# Designing a minibinder against a DUF3303 protein

The target is a DUF3303 domain-containing protein from an unclassified Streptomyces.

Target sequence: MRTLMTVQIDSAAGSRAVESGAMQQTLEHLVQQIEPEAAFFSPVDGLRTAFFLFDLKDPSDLPRLVEPAFRDFNARVHLTPAMNLDDLRAGMQKLGKA

Starting minibinder: MPTREELEVMLEMRQEKLENLQEYLAAQEKWYEELQKDGNANPIVRKRVKETVEDLREQIKETKEIIEELKEELAN

Backbone model:
């Protein structure tokens, strides 16, 4: 199932991670484990924020995928089902079948 | 005013979203339960998992409300 994971990094934990070099290491680990179809990084409400769009094939993998963000970034994580453009187009094709 | 066919597609999409949210919640609830039993669990991780469970429950509640509204429109 296509999933949007938003990782909002705690300000103090993020500053420590940048200073130590752990920011890059943890982000690379997350990307390797998640295998996202798209990843974006931008501040949101003044906090460093990562966005990962990926195919979650087995929801029981969620603890493994999110735990490094909690542990290393003291992050707030938001998880929601998402659509890409192709998914939206497929849904729209059902309109007008009458 | 949406057509009946448009309402049916909206309902189907929201029912699929609900099913996915329920699967995310089941995984996070199981993890939270395990963390509460583990005397050595990282308190930061425990707090953030509880937060994800609460966020998912709110999304489910909202999605269920929308589904009920769509069902009522389809019944009229």
């Amino acid at each position: 199932m296509r999933t949007l994971m938003t990782v909002q990094i705690d300000s103090a934990a993020g500053s420590r991670a940048v200073e130590s070099g752990a920011m890059q290491q943890t982000l690379e680990h997350l990307v390797q484990q998640i295998e996202p179809e798209a990843a974006f990084f931008s501040p949101v409400d003044g906090l460093r924020t990562a966005f990962f769009l990926f195919d979650l094939k087995d929801p029981s993998d969620l603890p493994r995928l999110v735990e490094p963000a909690f542990r290393d970034f003291n992050a707030r994580v938001h998880l929601t089902p998402a659509m890409n453009l192709d998914d939206l187009r497929a849904g729209m094709q059902k309109l007008g079948k009458a | 005013m949406p057509t009946r066919e448009e309402l049916e597609v909206m309902l189907e999409m929201r029912q699929e979203k609900l099913e996915n949210l329920q699967e995310y919640l089941a995984a996070q609830e199981k993890w939270y339960e395990e963390l509460q039993k583990d005397g050595n669990a990282n308190p930061i991780v425990r707090k953030r998992v509880k937060e994800t469970v609460e966020d998912l429950r709110e999304q489910i509640k909202e999605t269920k409300e929308i589904i009920e509204e769509l069902k009522e429109e389809l019944a009229n």

All structures and outcomes here come from computation, so they are predictions and not measurements of binding.

## Round 1: V49A

The mutation V49A, in the binder's second helix, is expected to help. Valine rests against the target's F70, whereas alanine only grazes the ring. Nearby, binder T52 trades its packing against target F70 and V77 for a hydrogen bond to the V77 backbone. A smaller side chain may let the helix settle closer to that strand. V49A is carried forward.

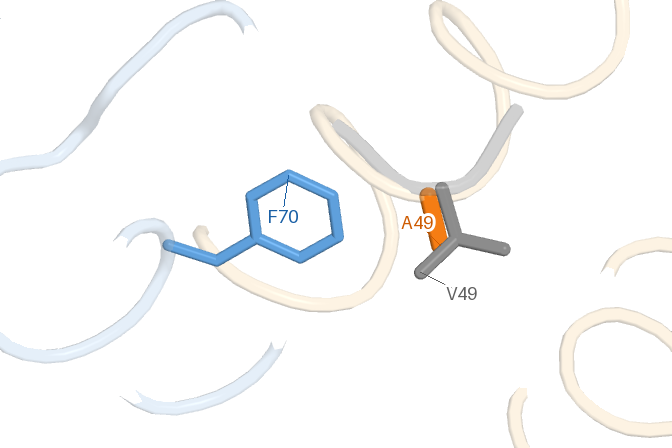
V49A beside target F70, with the old side chain in gray, the new one in orange and target residues in blue. In every panel, a dashed line is a polar contact in that particular model; the text goes by what most predictions agree on, which may be fewer bonds.

## Round 2: E6T

With E6T, near the start of the first helix, the design ranks about the same. Threonine lies against target L95 just as glutamate does, so this contact seems to need neither length nor charge. E6 stays.

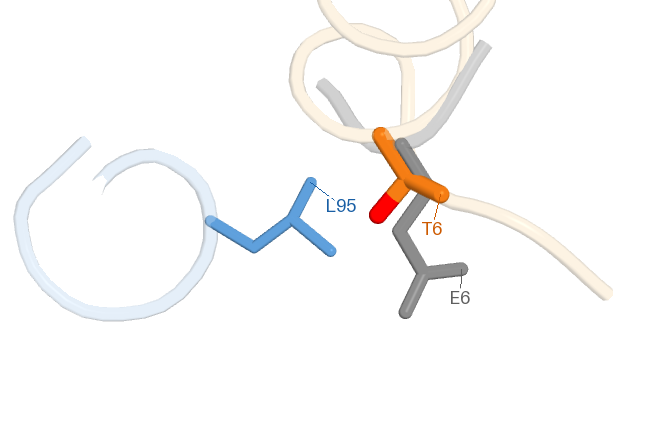
E6T next to target L95.

## Round 3: E12L

E12L, further along the first helix, leaves predicted binding essentially unchanged. The salt bridge to target K94 disappears, and leucine finds no lasting partner. Binder M13 picks up target L88, while binder E6 lets go of target L95. The salt bridge appears dispensable, but the mutation is not kept.

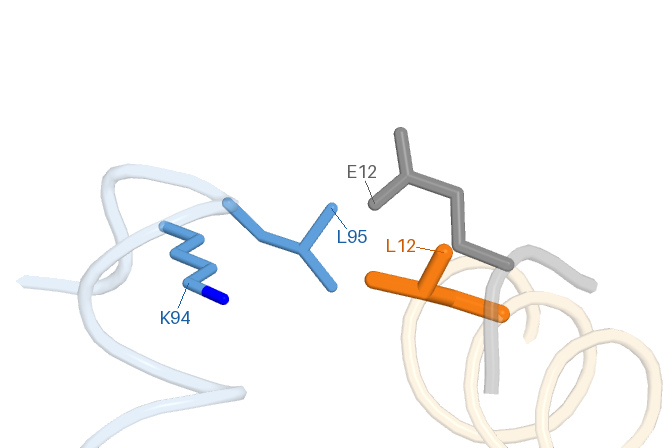
E12L with target K94 and L95.

## Round 4: W31L

The W31L variant is a far poorer predicted binder. From the first helix, tryptophan spreads across target P63, V66, E67 and F70. With leucine, the binder can no longer be placed reliably on the target. Leucine is hydrophobic too, so the likely loss is the broad ring that covers this stretch of target helix. W31 stays.

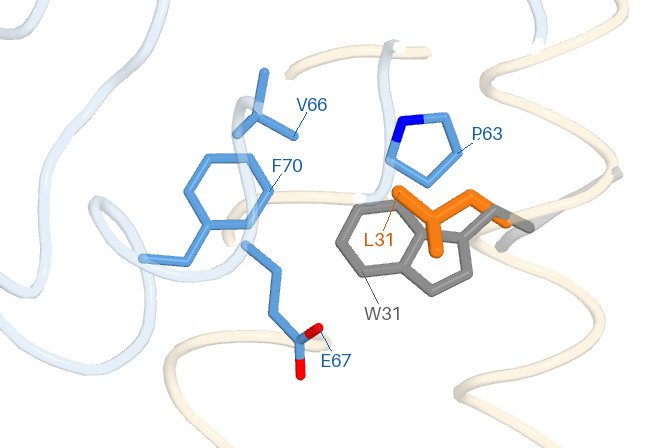
W31L laid onto the earlier design's pose, with target P63, V66, E67 and F70.

## Round 5: L56D

Changing the binder's L56 to aspartate, L56D, is expected to hurt badly. This second-helix leucine only brushes target L79, yet the variant has no dependable binding mode. So light a contact does not explain the loss. Perhaps the charge lands in nonpolar surroundings, or disturbs the packing of the binder's own helices. The leucine is retained.

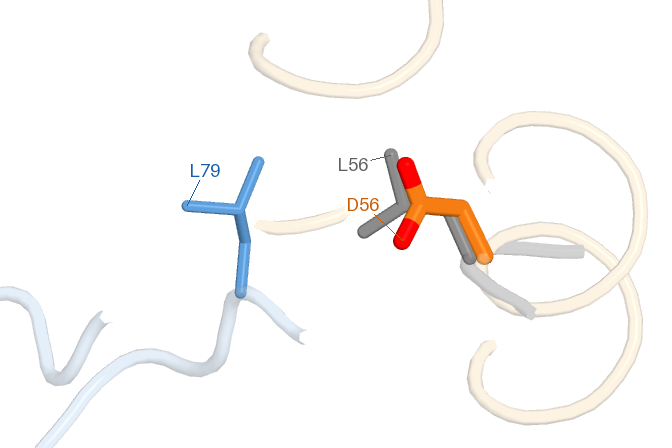
L56D laid onto the earlier design's pose, near target L79.

## Round 6: Q28E

Q28E, in the first helix, ranks far worse. Glutamine sits at the fringe of target L62, P63 and V66, and with glutamate the placement of the binder becomes uncertain. The two side chains are nearly the same shape, which points to the cost of stripping water from a charge beside a hydrophobic patch. The mutation is dropped.

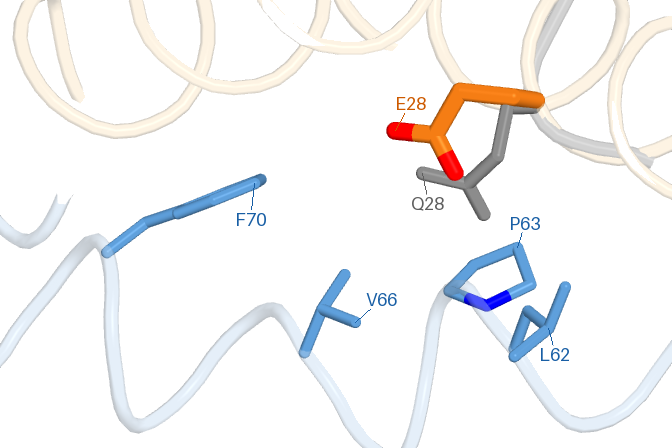
Q28E laid onto the earlier design's pose, with target L62, P63, V66 and F70.

## Round 7: R48F

R48F, in the second helix, is expected to make a much weaker binder. Arginine lies along target F70, N74 and A75, hydrogen bonding to N74 and the local backbone. No trustworthy complex emerges with phenylalanine. Its ring could supply packing but cannot replace side-chain hydrogen bonds, a plausible reason for the loss. R48 stays.

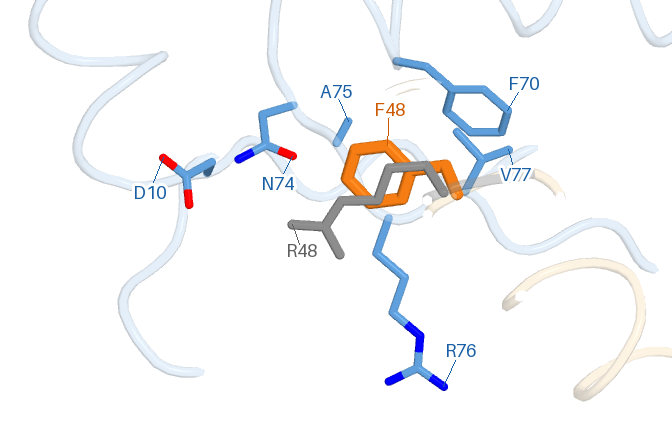
R48F laid onto the earlier design's pose, with target residues including F70, N74 and A75.

## Round 8: Q28M

With Q28M, the modelled interface improves. Where glutamine makes only glancing contact, methionine nestles against target L62 and V66, and the neighbouring binder residue A27 now meets target P59. A flexible, nonpolar side chain seems to suit the patch that disfavors glutamate. The best design so far now carries both V49A and Q28M.

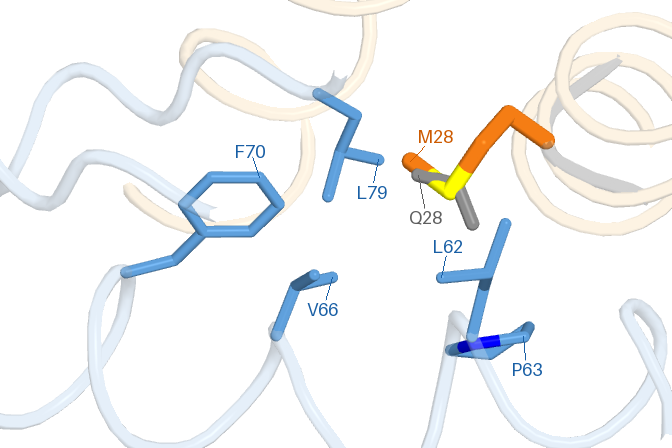
Q28M among target L62, P63, V66, F70 and L79.

## Round 9: A49K

The modelled interface deteriorates sharply with A49K. Unlike alanine, lysine presses against target F70, and it also forms a salt bridge with target E67, so the contacts alone do not account for the result. Alanine outranks both valine and lysine here, suggesting that bulk beside F70 costs more than extra contacts repay. A49 is kept.

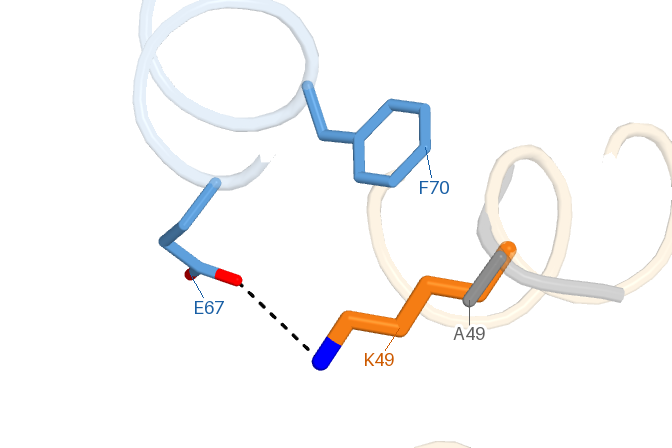
A49K with target E67 and F70.

## Round 10: E12Q

E12Q is expected neither to help nor to hurt. The salt bridge with target K94 fades to a faint contact with the neutral amide. As with leucine, removing the charge costs little, perhaps because water competes for such ion pairs. E12 remains.

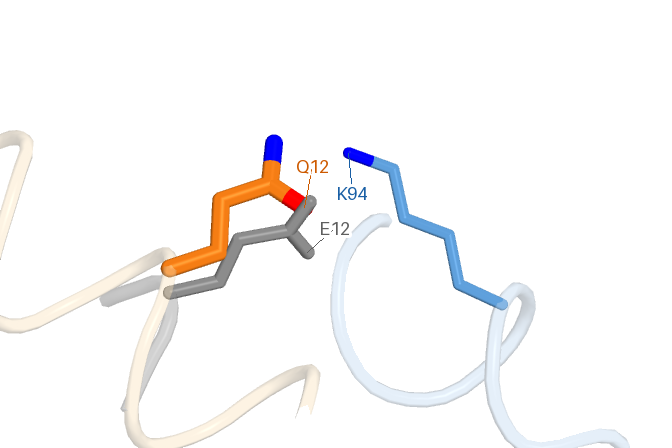
E12Q near target K94.

## Round 11: E12D

The E12D variant ranks level with the best design so far. The shorter aspartate still forms the salt bridge to target K94, and binder D55 gains one with target R76. Position 12 appears tolerant with or without a charge, and the mutation is not adopted.

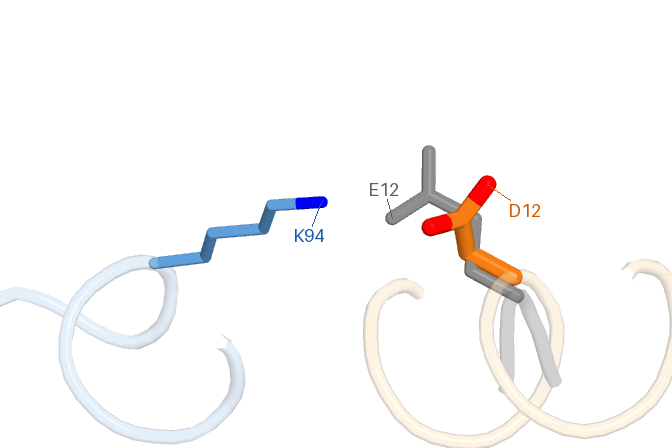
E12D near target K94.

## Round 12: M13W

M13W, in the first helix, gives a comparable predicted binder. Tryptophan keeps methionine's contact with target M83 and extends to target G91. There seems to be room for a large ring but little reward for it, so M13 stays.

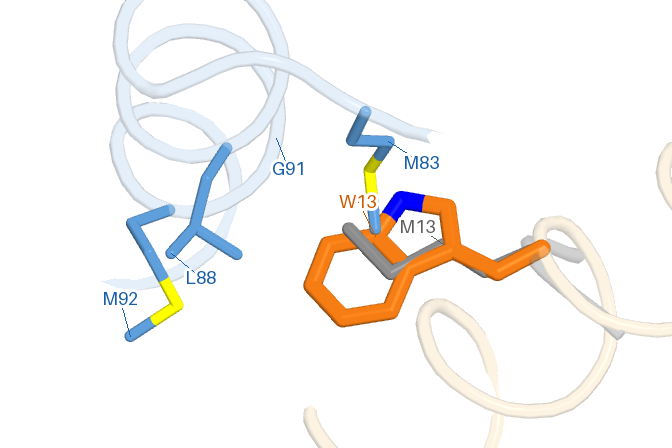
M13W with target M83, L88, G91 and M92.

## Round 13: M13D

With M13D, the modelled interface is no better or worse overall. Aspartate loses the contact with target M83 and makes no persistent replacement, while binder R48 regains a hydrogen bond to the backbone of target A75. Since both a large ring and a small acid are accepted, position 13 probably contributes little. Methionine is again retained.

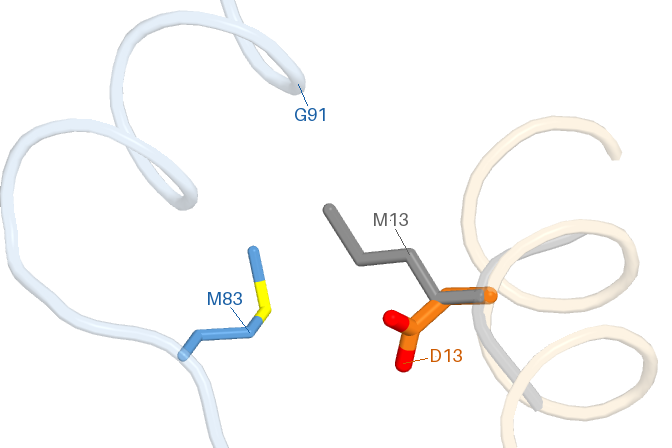
M13D with target M83 and G91.

## Round 14: R48H

R48H ranks about the same as the best design so far. Histidine reproduces arginine's packing against target F70, N74 and A75, keeps the hydrogen bonds to N74 and adds one to the A75 backbone. Histidine is mostly neutral at physiological pH, so the comparison with phenylalanine suggests that hydrogen bonding matters more here than positive charge. The design keeps R48.

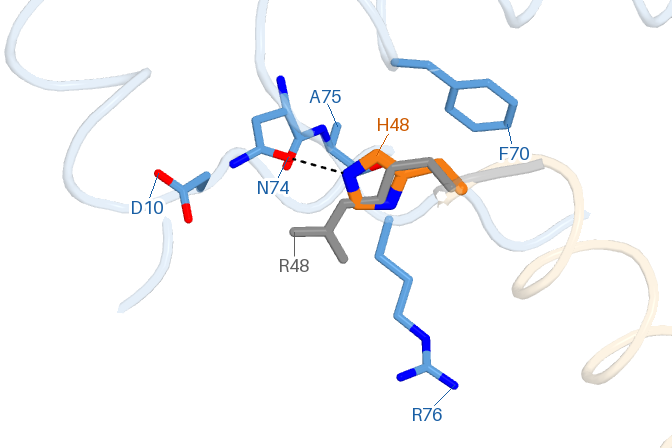
R48H with target residues including F70, N74 and A75.

## Round 15: E51D

Predicted binding holds steady with E51D, in the second helix. Glutamate is only marginally in contact with target R76, whereas aspartate forms a salt bridge to it, and binder M28 reaches target F70. However, binder R48 comes close to the like-charged R76, and binder Q59 loses its hydrogen bond to target H78. These shifts may cancel, and E51 stays.

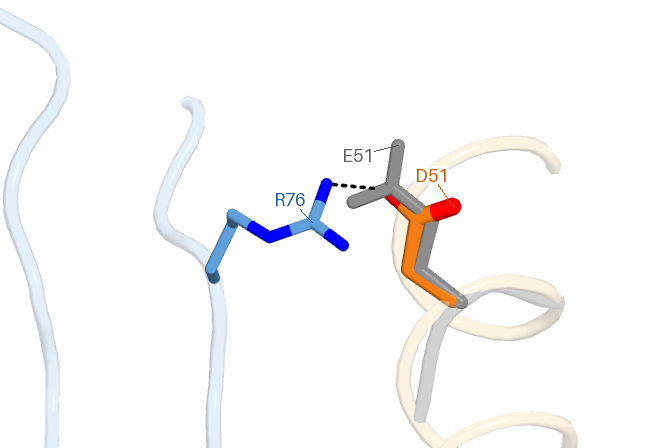
E51D beside target R76.

## Round 16: E5D

E5D, near the binder's N-terminus, makes no real difference to the ranking. Glutamate leans on target L95, which the shorter aspartate scarcely reaches. Binder D55 also loses a hydrogen bond to target H78. Neither contact looks essential, and the mutation is set aside.

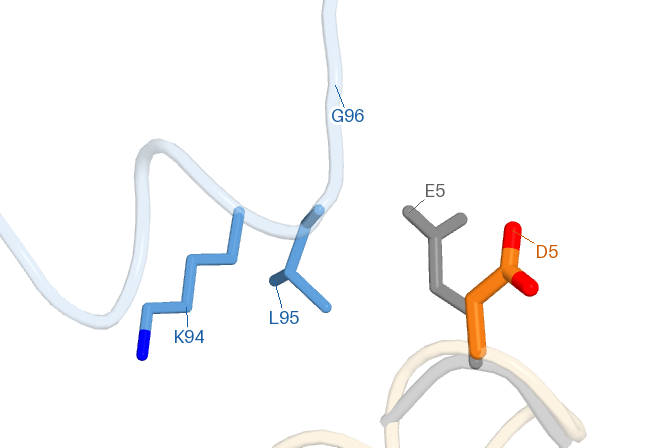
E5D with target K94, L95 and G96.

## Round 17: E5A

The E5A variant is expected to bind about as well as the best design so far. Alanine removes the charge and most of the contact with target L95. Together with the results at positions 6, 12 and 13, this suggests that the early part of the first helix is peripheral. E5 is left in place.

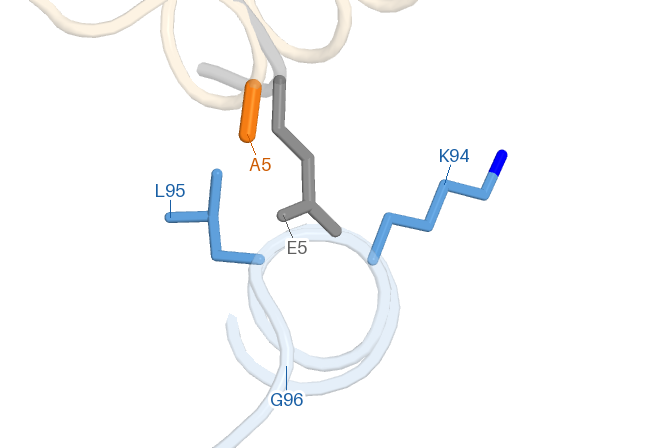
E5A with target K94, L95 and G96.

## Round 18: R48V

R48V gives a much poorer predicted binder. Arginine's packing and hydrogen bonds around target N74 vanish, and valine holds no stable contact. The losses extend to the first helix, where binder E12, E23 and A27 part from target K94, M1 and P59, respectively. Like phenylalanine, valine lacks polar groups, supporting the inference that hydrogen bonds here help position the whole binder. The mutation is discarded.

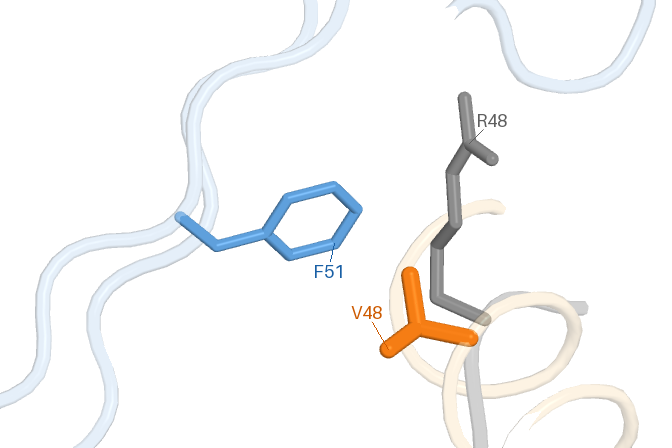
R48V with the old binder laid onto the new pose, and target F51 drawn.

## The final design

The best design overall is the one from round 8, with Q28M and V49A. It ranks far better than the starting design, and its interface is predicted with confidence.

Final sequence: MPTREELEVMLEMRQEKLENLQEYLAAMEKWYEELQKDGNANPIVRKRAKETVEDLREQIKETKEIIEELKEELAN

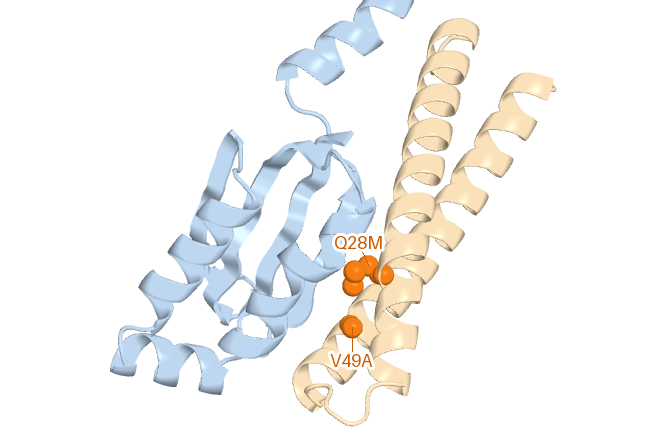
The final complex, with the target in pale blue, the binder in pale orange and the Q28M and V49A side chains as orange spheres.

## What this target wants from a binder

The predictions favor nonpolar cover for the target surface running from L62 to F70. On the binder, that means a broad aromatic ring at position 31, a flexible hydrophobic side chain such as methionine at 28, and a small residue at 49. At binder position 48 they favor a side chain that both packs and hydrogen bonds at the target's N74 loop, as arginine and histidine do.

Binder Y24 lies among target residues including M1, L62, L79 and P81, and hydrogen bonds to target T3. Binder T52 and Q59 hydrogen bond along the target strand from V77 to T80. These positions look important in the model, but no mutation tests them.

The predictions disfavor an acid at binder position 28 or 56, lysine at 49, leucine at 31, and phenylalanine or valine at 48. Binder positions 5, 6, 12, 13 and 51 accept every substitution tried, and an added salt bridge is no guarantee of stronger predicted binding.